Review of a minibinder against a DUF6985 domain-containing protein

The starting design was a 70-residue helical minibinder that lay with its first and fourth helices against a DUF6985 domain-containing protein from Enterocloster clostridioformis. All structures and binding outcomes described here were computed rather than measured.

Starting design: RRTLDALFDAFAELASEEVRREVEREARASPESEEERRRRFFELLAERMEKDPKYAFLARLIRQALARRA

Target: MNSNEIEDMSITIKMFGRQYTISLIFRLRENAGSACITPEMVAAAKKFSENINVKIAEATTAIRHFYETEVKDRAEDGFCEYSKLCTSADLCKVVKPSRIYIDDVNDGNTSEVFLGFIFECSWNKDGFAIRYDSDGNIVGVGTAAIME

Here is the predicted structure of the unmutated complex.
């Protein structure tokens, strides 16, 4: 178990027509400069939370697009539960929010704070993740590996 | 613990200076130990922050962190 995380922090969100209470995790990196939580990490979390409804809408769009372009054709060899998701609320059938990471990378001159919105999904045991910069712009989508 | 202490320091740093000074003065009026005054400081800080929509999220985090330390 990684002892570099603060547990039991959470945020409650409404997504896919449902309410979820998910973990909010400040991730620490040994040998990456930031061995403890910084004010910049907390500020990024605050900014993300202030815009949470916009972030949820953006995430929902990204997930729906990924499902329709990358997932449904592969799922049909084993019969996907839904070959077309009619509304964004239908996404709750194949994906759910799991946690938000607040993270950084420090190269000695600058600190790069970033966030990850992590989802469990039916099509990949490694989940689905959206990576954001400290201003809340999406900079990547994929599995949780993009948080490395 | 060390990780939680850093989080509390970040909360204090993100507060406006006016709010921080007011809360610190009120917390110091209590004759308890330094540890108890620090806890009181963050309780009061959360109380002030929850009244400001821009700080409501931080107030929630402070209260969660206080619950973990208790």
């Amino acid at each position: 178990m990684n002892s570099n995380e603060i547990e039991d922090m959470s945020i409650t969100i409404k997504m896919f027509g449902r309410q979820y209470t998910i973990s909010l995790i400040f991730r620490l990196r040994e040998n990456a400069g930031s061995a403890c939580i910084t004010p910049e990490m907390v500020a990024a979390a605050k900014k993300f939370s202030e815009n949470i409804n916009v972030k949820i809408a953006e995430a929902t769009t990204a997930i729906r697009h990924f499902y329709e372009t990358e997932v449904k054709d592969r799922a049909e060899d084993g019969f996907c539960e839904y070959s077309k998701l009619c509304t964004s609320a239908d996404l709750c059938k194949v994906v759910k929010p799991s946690r938000i990471y607040i993270d950084d990378v420090n190269d000695g001159n600058t600190s790069e704070v970033f966030l990850g919105f992590i989802f469990e999904c039916s099509w990949n045991k490694d989940g689905f993740a959206i990576r954001y910069d400290s201003d809340g712009n999406i900079v990547g989508v994929g599995t949780a590996a993009i948080m490395e | 613990r060390r990780t939680l202490d850093a989080l509390f320091d970040a909360f204090a740093e993100l507060a406006s200076e006016e709010v921080r000074r007011e809360v610190e003065r009120e917390a110091r009026a209590s004759p308890e130990s330094e540890e108890e005054r620090r806890r009181r400081f963050f309780e009061l800080l959360a109380e002030r922050m929850e009244k400001d929509p821009k700080y409501a999220f931080l107030a929630r985090l402070i209260r969660q962190a206080l619950a973990r330390r208790a």

On binder helix 1, Thr3 touched target Ile6, and Leu7 sat among target Met9, Phe26 and Ile37. The binder's Ala10, Phe11, Glu13 and Leu14 covered a helical patch formed by target Pro39, Val42 and Ala43. Binder helix 4 ran from target Lys46, past Leu24, to the target strand spanning Glu7 to Ser10. Each mutant was made from, and compared with, the best design so far, called the working design.

1. K54E reversed the charge of binder Lys54, whose backbone hydrogen-bonded to target Lys46. The mutation was predicted to be beneficial and was carried forward. Glu54 kept the backbone bond and added a salt bridge to Lys46, although it also lay near target Glu50. Elsewhere, binder Gln64 lost its bond to the target Ser10 side chain. Replacing repulsion from Lys46 with attraction probably outweighed these costs.

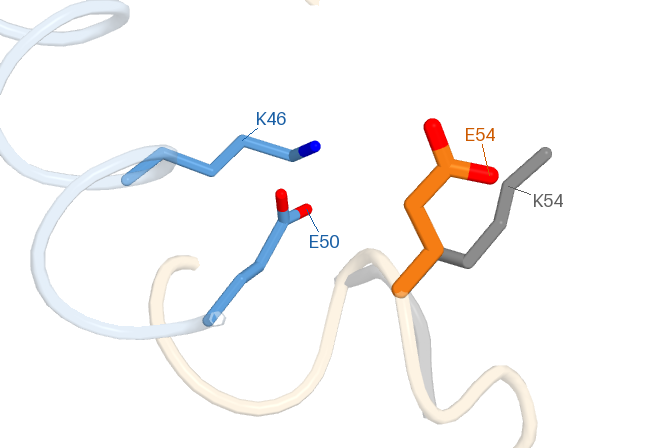
K54E is shown with the old side chain in gray, the new one in orange, and target Lys46 and Glu50 in blue. Dashes in these pictures mark polar contacts in a single prediction; a bond that most other predictions lack is treated as absent in the text.

2. L4N+E54N put asparagine at binder Leu4, which had no consistent target contact, and at Glu54, the partner of target Lys46. The mutant was strongly disfavored by the calculation and could not be placed reliably on the target. Losing the charge pair or weakening helix 1 with asparagine could each have contributed.

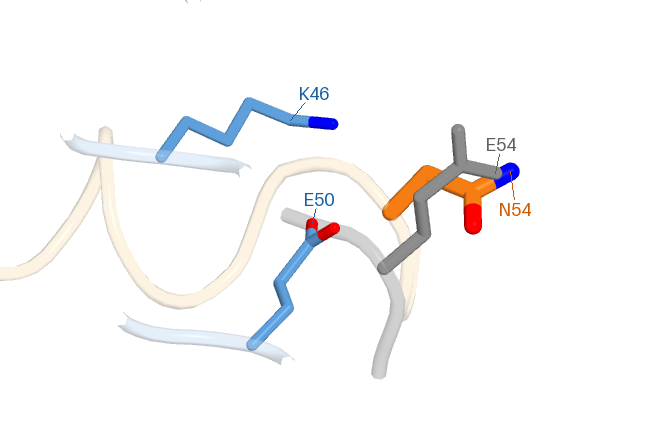
E54N is shown beside target Lys46 and Glu50.

3. A6Q+R60M changed two peripheral binder residues: Ala6 grazed target Cys36 and Ile37, and Arg60 grazed target Ser49. The pair outperformed the working design in silico, and both mutations were kept. Gln6 rested on Cys36 and hydrogen-bonded to the Ile37 backbone, while Met60 only brushed target Ser10 and Ile11. Binder Thr3 gained a hydrogen bond to target Glu7, though binder Glu54 lost its salt bridge and Leu61 left target Leu24. Glutamine's reach to the loop backbone offered a plausible explanation, but neither mutation was tested alone.

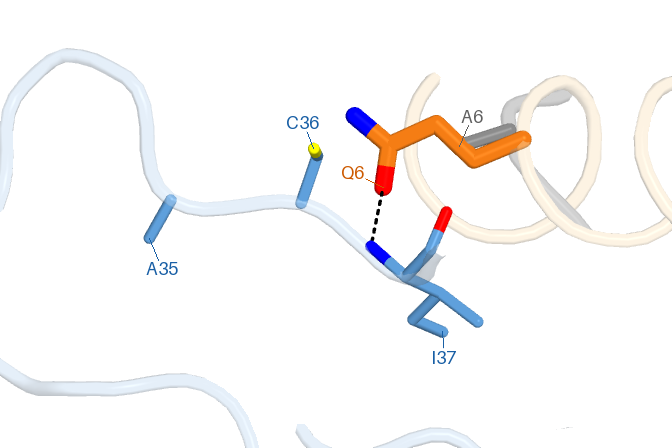
A6Q is shown with target Ala35, Cys36 and Ile37.

4. Q6R+L14F replaced that loop-binding glutamine and enlarged binder Leu14, which lay against target Val42 and Ala43. The result was a far poorer predicted binder, with no dependable bound arrangement. Arginine may have disrupted the backbone bond, or the rigid phenyl ring may have crowded the target helix.

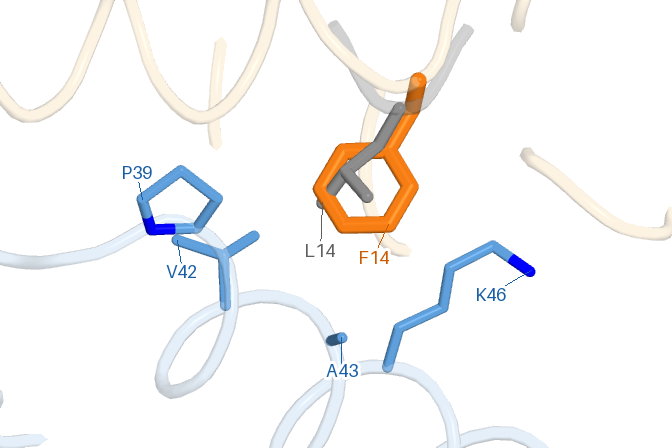
L14F is shown with target Pro39, Val42, Ala43 and Lys46.

5. R1K+F57L altered binder Arg1, which skimmed target Glu7, and Phe57, which nestled among target Leu24, Ala45, Lys46 and Ser49. The combination was predicted to be highly deleterious, and its position on the target was uncertain. Loss of the well-packed ring seemed a likelier cause than the conservative terminal change, though the two were not separated.

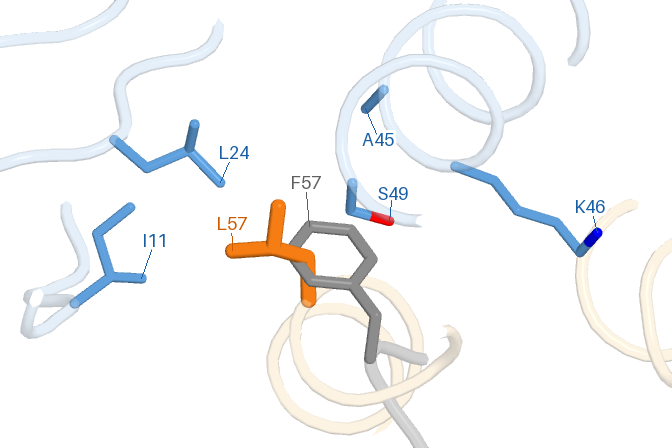
F57L is shown among target Ile11, Leu24, Ala45, Lys46 and Ser49.

6. E54K+R68A restored the binder's original lysine beside target Lys46 and truncated Arg68, which formed a salt bridge with target Glu7 and a hydrogen bond to the target Asp8 backbone. This mutant underperformed severely in silico, yielding no trustworthy complex. Charge complementarity probably suffered at both ends of helix 4 at once.

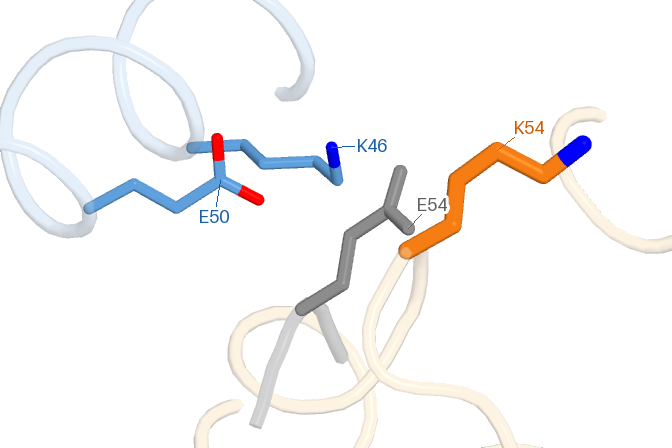
E54K is shown beside target Lys46 and Glu50.

7. L4F+E54K enlarged binder Leu4, which by now leaned on target Glu7, and again replaced Glu54 beside target Lys46. The calculation disfavored it by a wide margin and did not settle on a binding mode. Lysine presumably brought back repulsion from Lys46, while any added cost of phenylalanine remained unknown.

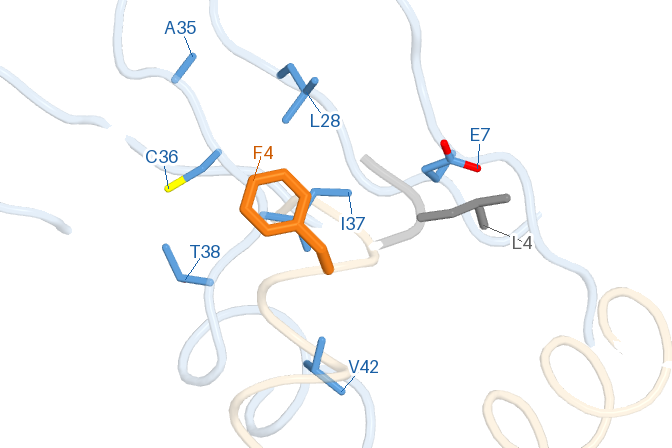
L4F is overlaid on the working design's pose, with target residues including Glu7, Leu28, Cys36 and Ile37.

8. F57H exchanged the binder's phenyl ring, seated against target Leu24, Ala45, Lys46 and Ser49, for an imidazole. This single mutation made a much poorer predicted binder, without a reliable placement. Histidine is also aromatic but is smaller and more polar, suggesting that this patch needed a large nonpolar surface.

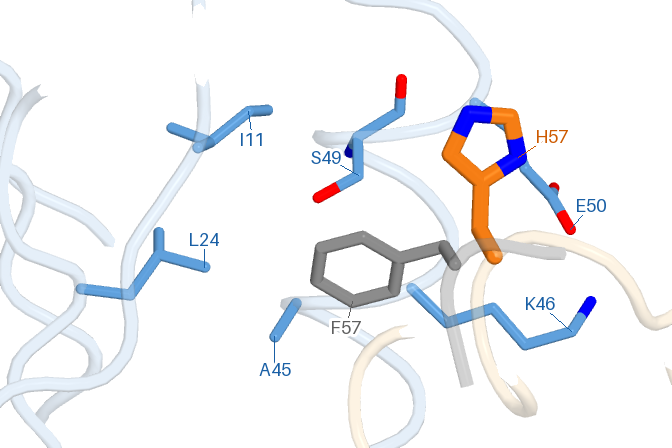
F57H is shown among target Ile11, Leu24, Ala45, Lys46, Ser49 and Glu50.

9. L14P+M60S replaced binder Leu14, on target Val42 and Ala43, and Met60, in light contact with target Ser10 and Ile11. The predicted effect was strongly deleterious, and no clear interface emerged. Proline lacks the backbone amide hydrogen used within a helix and may have distorted helix 1, although serine's share could not be excluded.

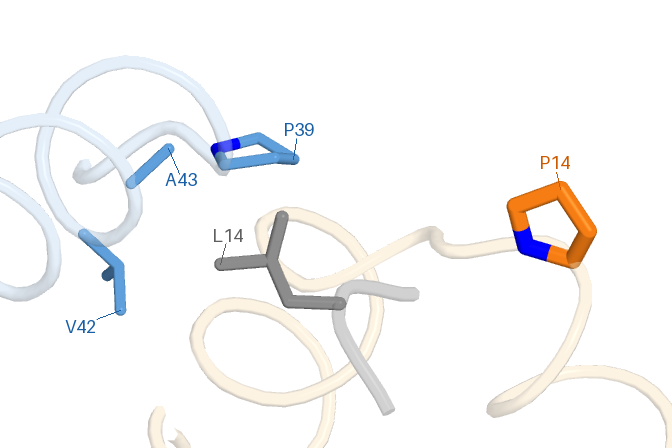
L14P is overlaid on the working design's pose near target Pro39, Val42 and Ala43.

10. Q64S+R68H shortened two binder side chains along the target strand. Gln64 had touched target Met9 and bonded to the Ser10 backbone, while Arg68 had engaged target Glu7 and Asp8. The mutant was heavily disfavored by the calculation, which left its docking unresolved. Serine and histidine probably lacked the reach for those bonds, and histidine would also be mostly uncharged.

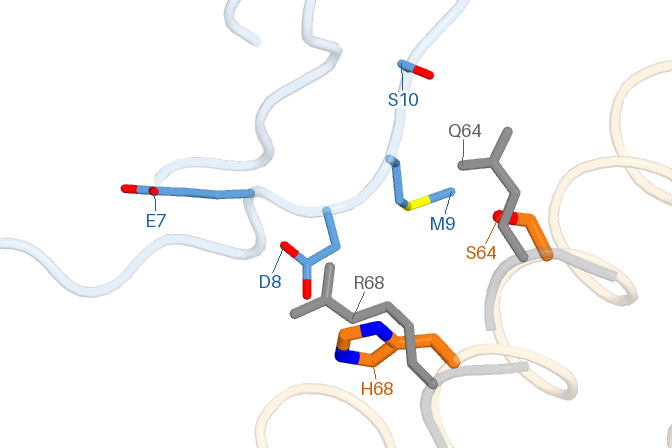
Q64S and R68H are shown along target Glu7, Asp8, Met9 and Ser10.

11. L4V+E54V placed valine at binder Leu4, next to target Glu7, and at Glu54, next to target Lys46. In silico it fell far short of the working design, with no convincing bound geometry. Beta-branched valine suits helices poorly and could have hurt at either site, as could the loss of negative charge at position 54.

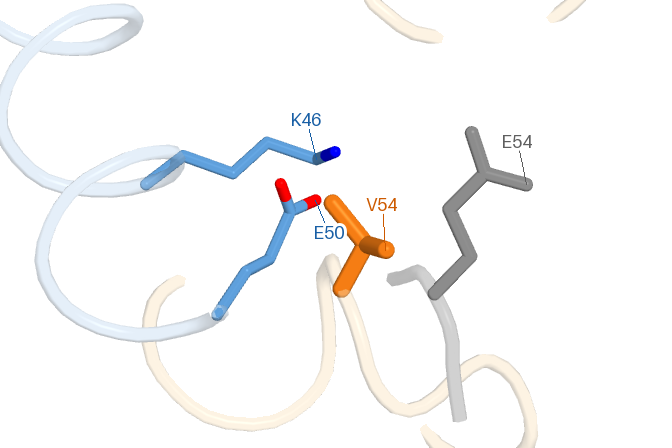
E54V is overlaid on the working design's pose beside target Lys46 and Glu50.

12. R68A alone removed the binder side chain that linked to target Glu7 and the Asp8 backbone. It was predicted to be deleterious. Ala68 still touched Asp8 but made neither polar bond, and binder Thr3 and Leu4 lost their hold on Glu7 as helix 1 picked up contacts with target Ile6 and Met9. Arginine's polar bonds therefore appeared useful, and the steeper decline of mutant 6 implied an additional cost from E54K.

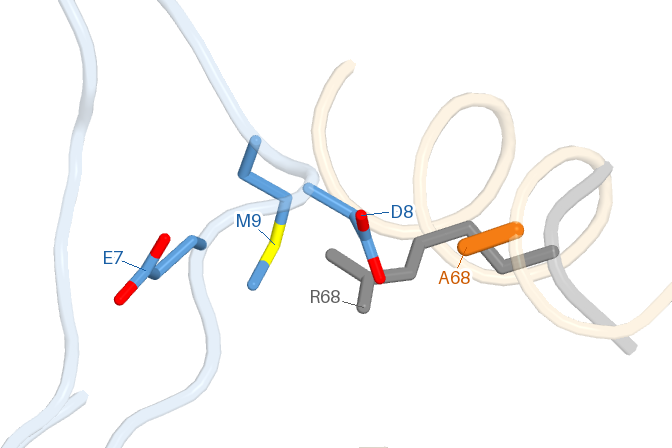
R68A is shown with target Glu7, Asp8 and Met9.

13. Q6N+E54P shortened binder Gln6, which contacted target Cys36 and Ile37, and put proline at Glu54, whose backbone bonded to target Lys46. The calculation strongly disfavored the pair and gave no credible pose. Asparagine may have been too short to reach the loop, while proline removed a charge and may have strained the backbone.

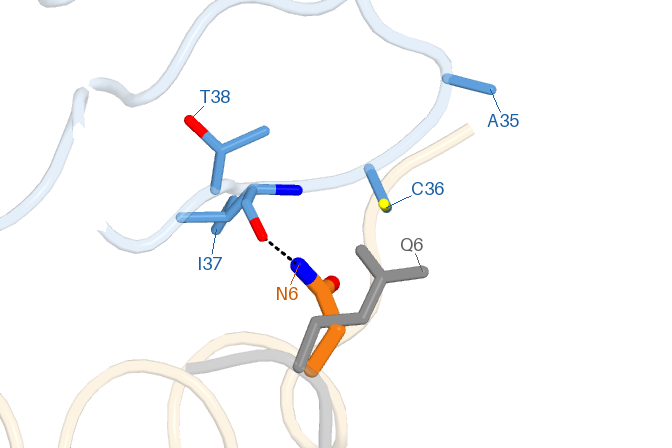
Q6N is shown with target Ala35, Cys36, Ile37 and Thr38.

14. L7M+A65G changed binder Leu7, then resting on target Glu7, Phe26 and Ile37, and Ala65, which scarcely reached target Met9. This was a far poorer predicted binder. Met7 contacted Met9, Phe26 and Ile37, and Gly65 remained marginal, but target Glu7 lost its hydrogen bond from binder Thr3 and its salt bridge with Arg68. Those losses, methionine's flexibility or glycine's tendency to loosen helices may have been responsible.

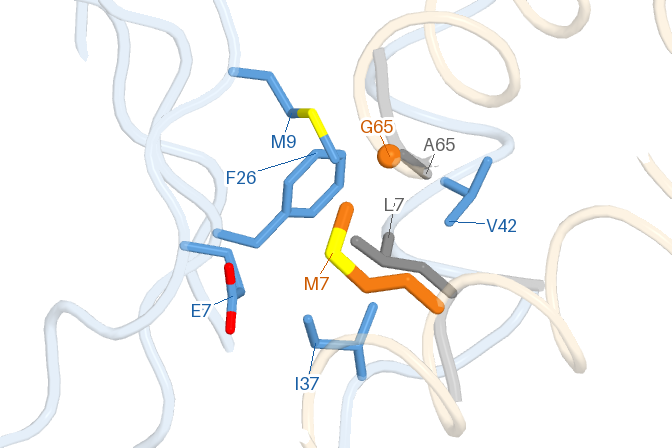
L7M and A65G are shown with target Glu7, Met9, Phe26, Ile37 and Val42.

15. A10M+L14R lengthened binder Ala10, which faced target Pro39 and Val42, and put a charge at Leu14, over target Val42 and Ala43. The mutant underperformed greatly in silico, and its contacts could not be assigned with confidence. Methionine may have overfilled a close approach between the helices, and arginine was probably ill suited to the nonpolar patch.

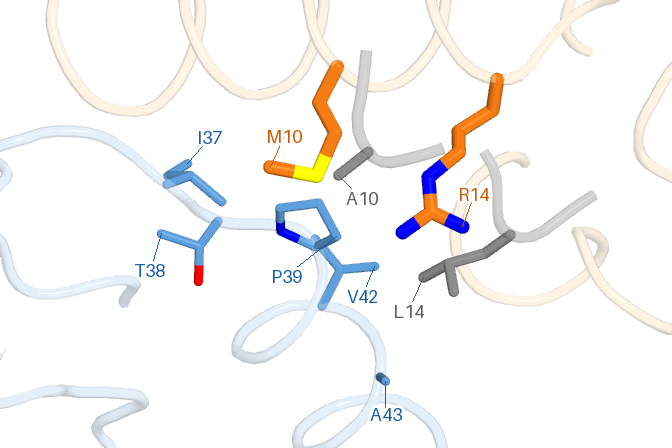
A10M and L14R are shown with target Ile37, Thr38, Pro39, Val42 and Ala43.

16. L14V trimmed the binder leucine covering target Val42 and Ala43. The mutation was disfavored by the calculation. Val14 touched target Pro39 and Val42 but no longer Ala43, and binder Thr3 and Leu4 disengaged from target Glu7. Gains elsewhere, including the salt bridge from binder Glu54 to target Lys46, did not compensate. The shorter, beta-branched side chain probably changed how helix 1 was seated.

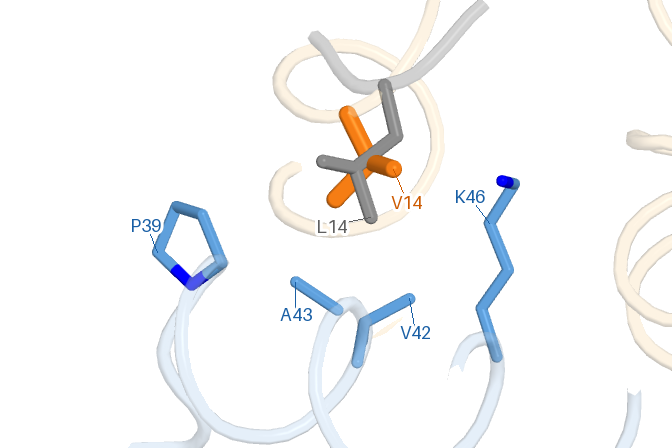
L14V is shown with target Pro39, Val42, Ala43 and Lys46.

17. K51Q removed the charge of binder Lys51, a helix 3 residue with no persistent target contact. It was predicted to be neutral and was not adopted. Gln51 also stayed clear of the target, which probably explained the result. The salt bridge between binder Glu54 and target Lys46 reappeared without evident benefit.

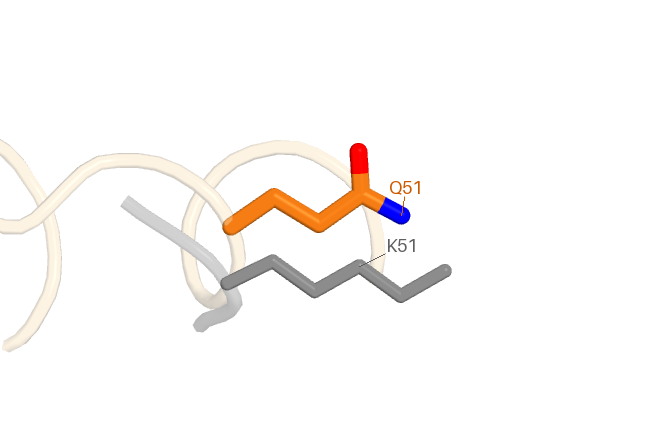
K51Q is shown with no target residue close enough to be drawn.

18. F57L+Q64M replaced binder Phe57, on target Leu24, Ala45, Lys46 and Ser49, and Gln64, on target Met9 and Ser10. Together they were predicted to be severely deleterious. The binder adopted a different pose, in which Leu57 lay against Ala45 alone and Met64 met target Phe26 and Ile37. Removing both the ring and the bond to the strand may have left too little to hold helix 4 in register.

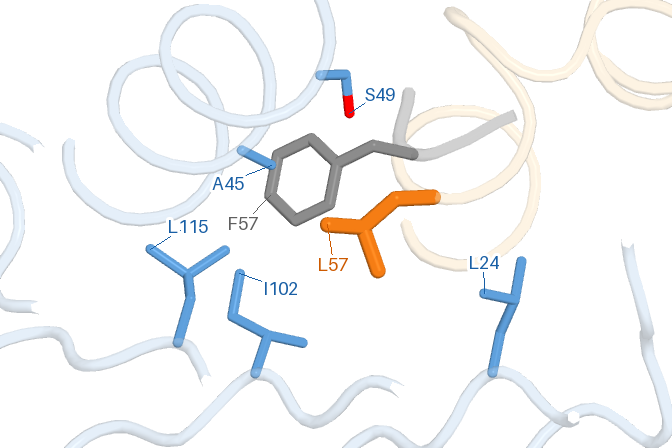
F57L is shown in superimposed binder models with target Leu24, Ala45, Ser49, Ile102 and Leu115.

The best design overall was mutant 3, carrying A6Q+K54E+R60M relative to the start. It was a far better predicted binder than the starting design, and its interface was modelled with confidence.

Final design: RRTLDQLFDAFAELASEEVRREVEREARASPESEEERRRRFFELLAERMEKDPEYAFLAMLIRQALARRA

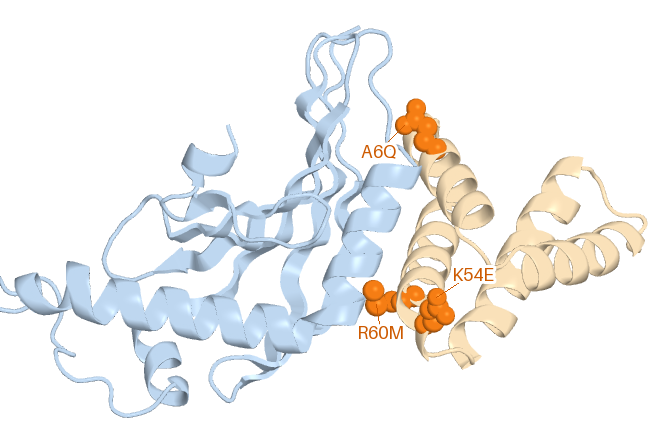
The final complex is shown with the target in pale blue, the binder in pale orange, and the side chains changed by A6Q+K54E+R60M as orange spheres.

The predictions favored two helices presenting a closely fitted nonpolar center. Binder position 57 was best served by phenylalanine against target Leu24 and Ala45, and position 14 by leucine over target Val42 and Ala43. Single mutations supported both preferences. Binder Leu7, on target Phe26 and Ile37, and the small Ala10, facing target Pro39, also seemed worth keeping, although they were changed only in pairs.

Around that center, the predictions favored long polar side chains that reached the target backbone or complemented its charges. Binder Arg68 at target Glu7 and Asp8 had direct support, as did glutamate over lysine at binder position 54 near target Lys46, even though that salt bridge came and went. Binder Gln6 and Gln64, bonded to the backbones of target Ile37 and Ser10, were supported only by paired mutations, and the contribution of binder Met60 remained unresolved. The calculations argued against shrinking binder positions 14, 57 or 68 and against a positive charge at 54. Less directly, they argued against bulkier or charged residues facing the target's Pro39 to Ala43 patch, and against proline or glycine in the binding helices.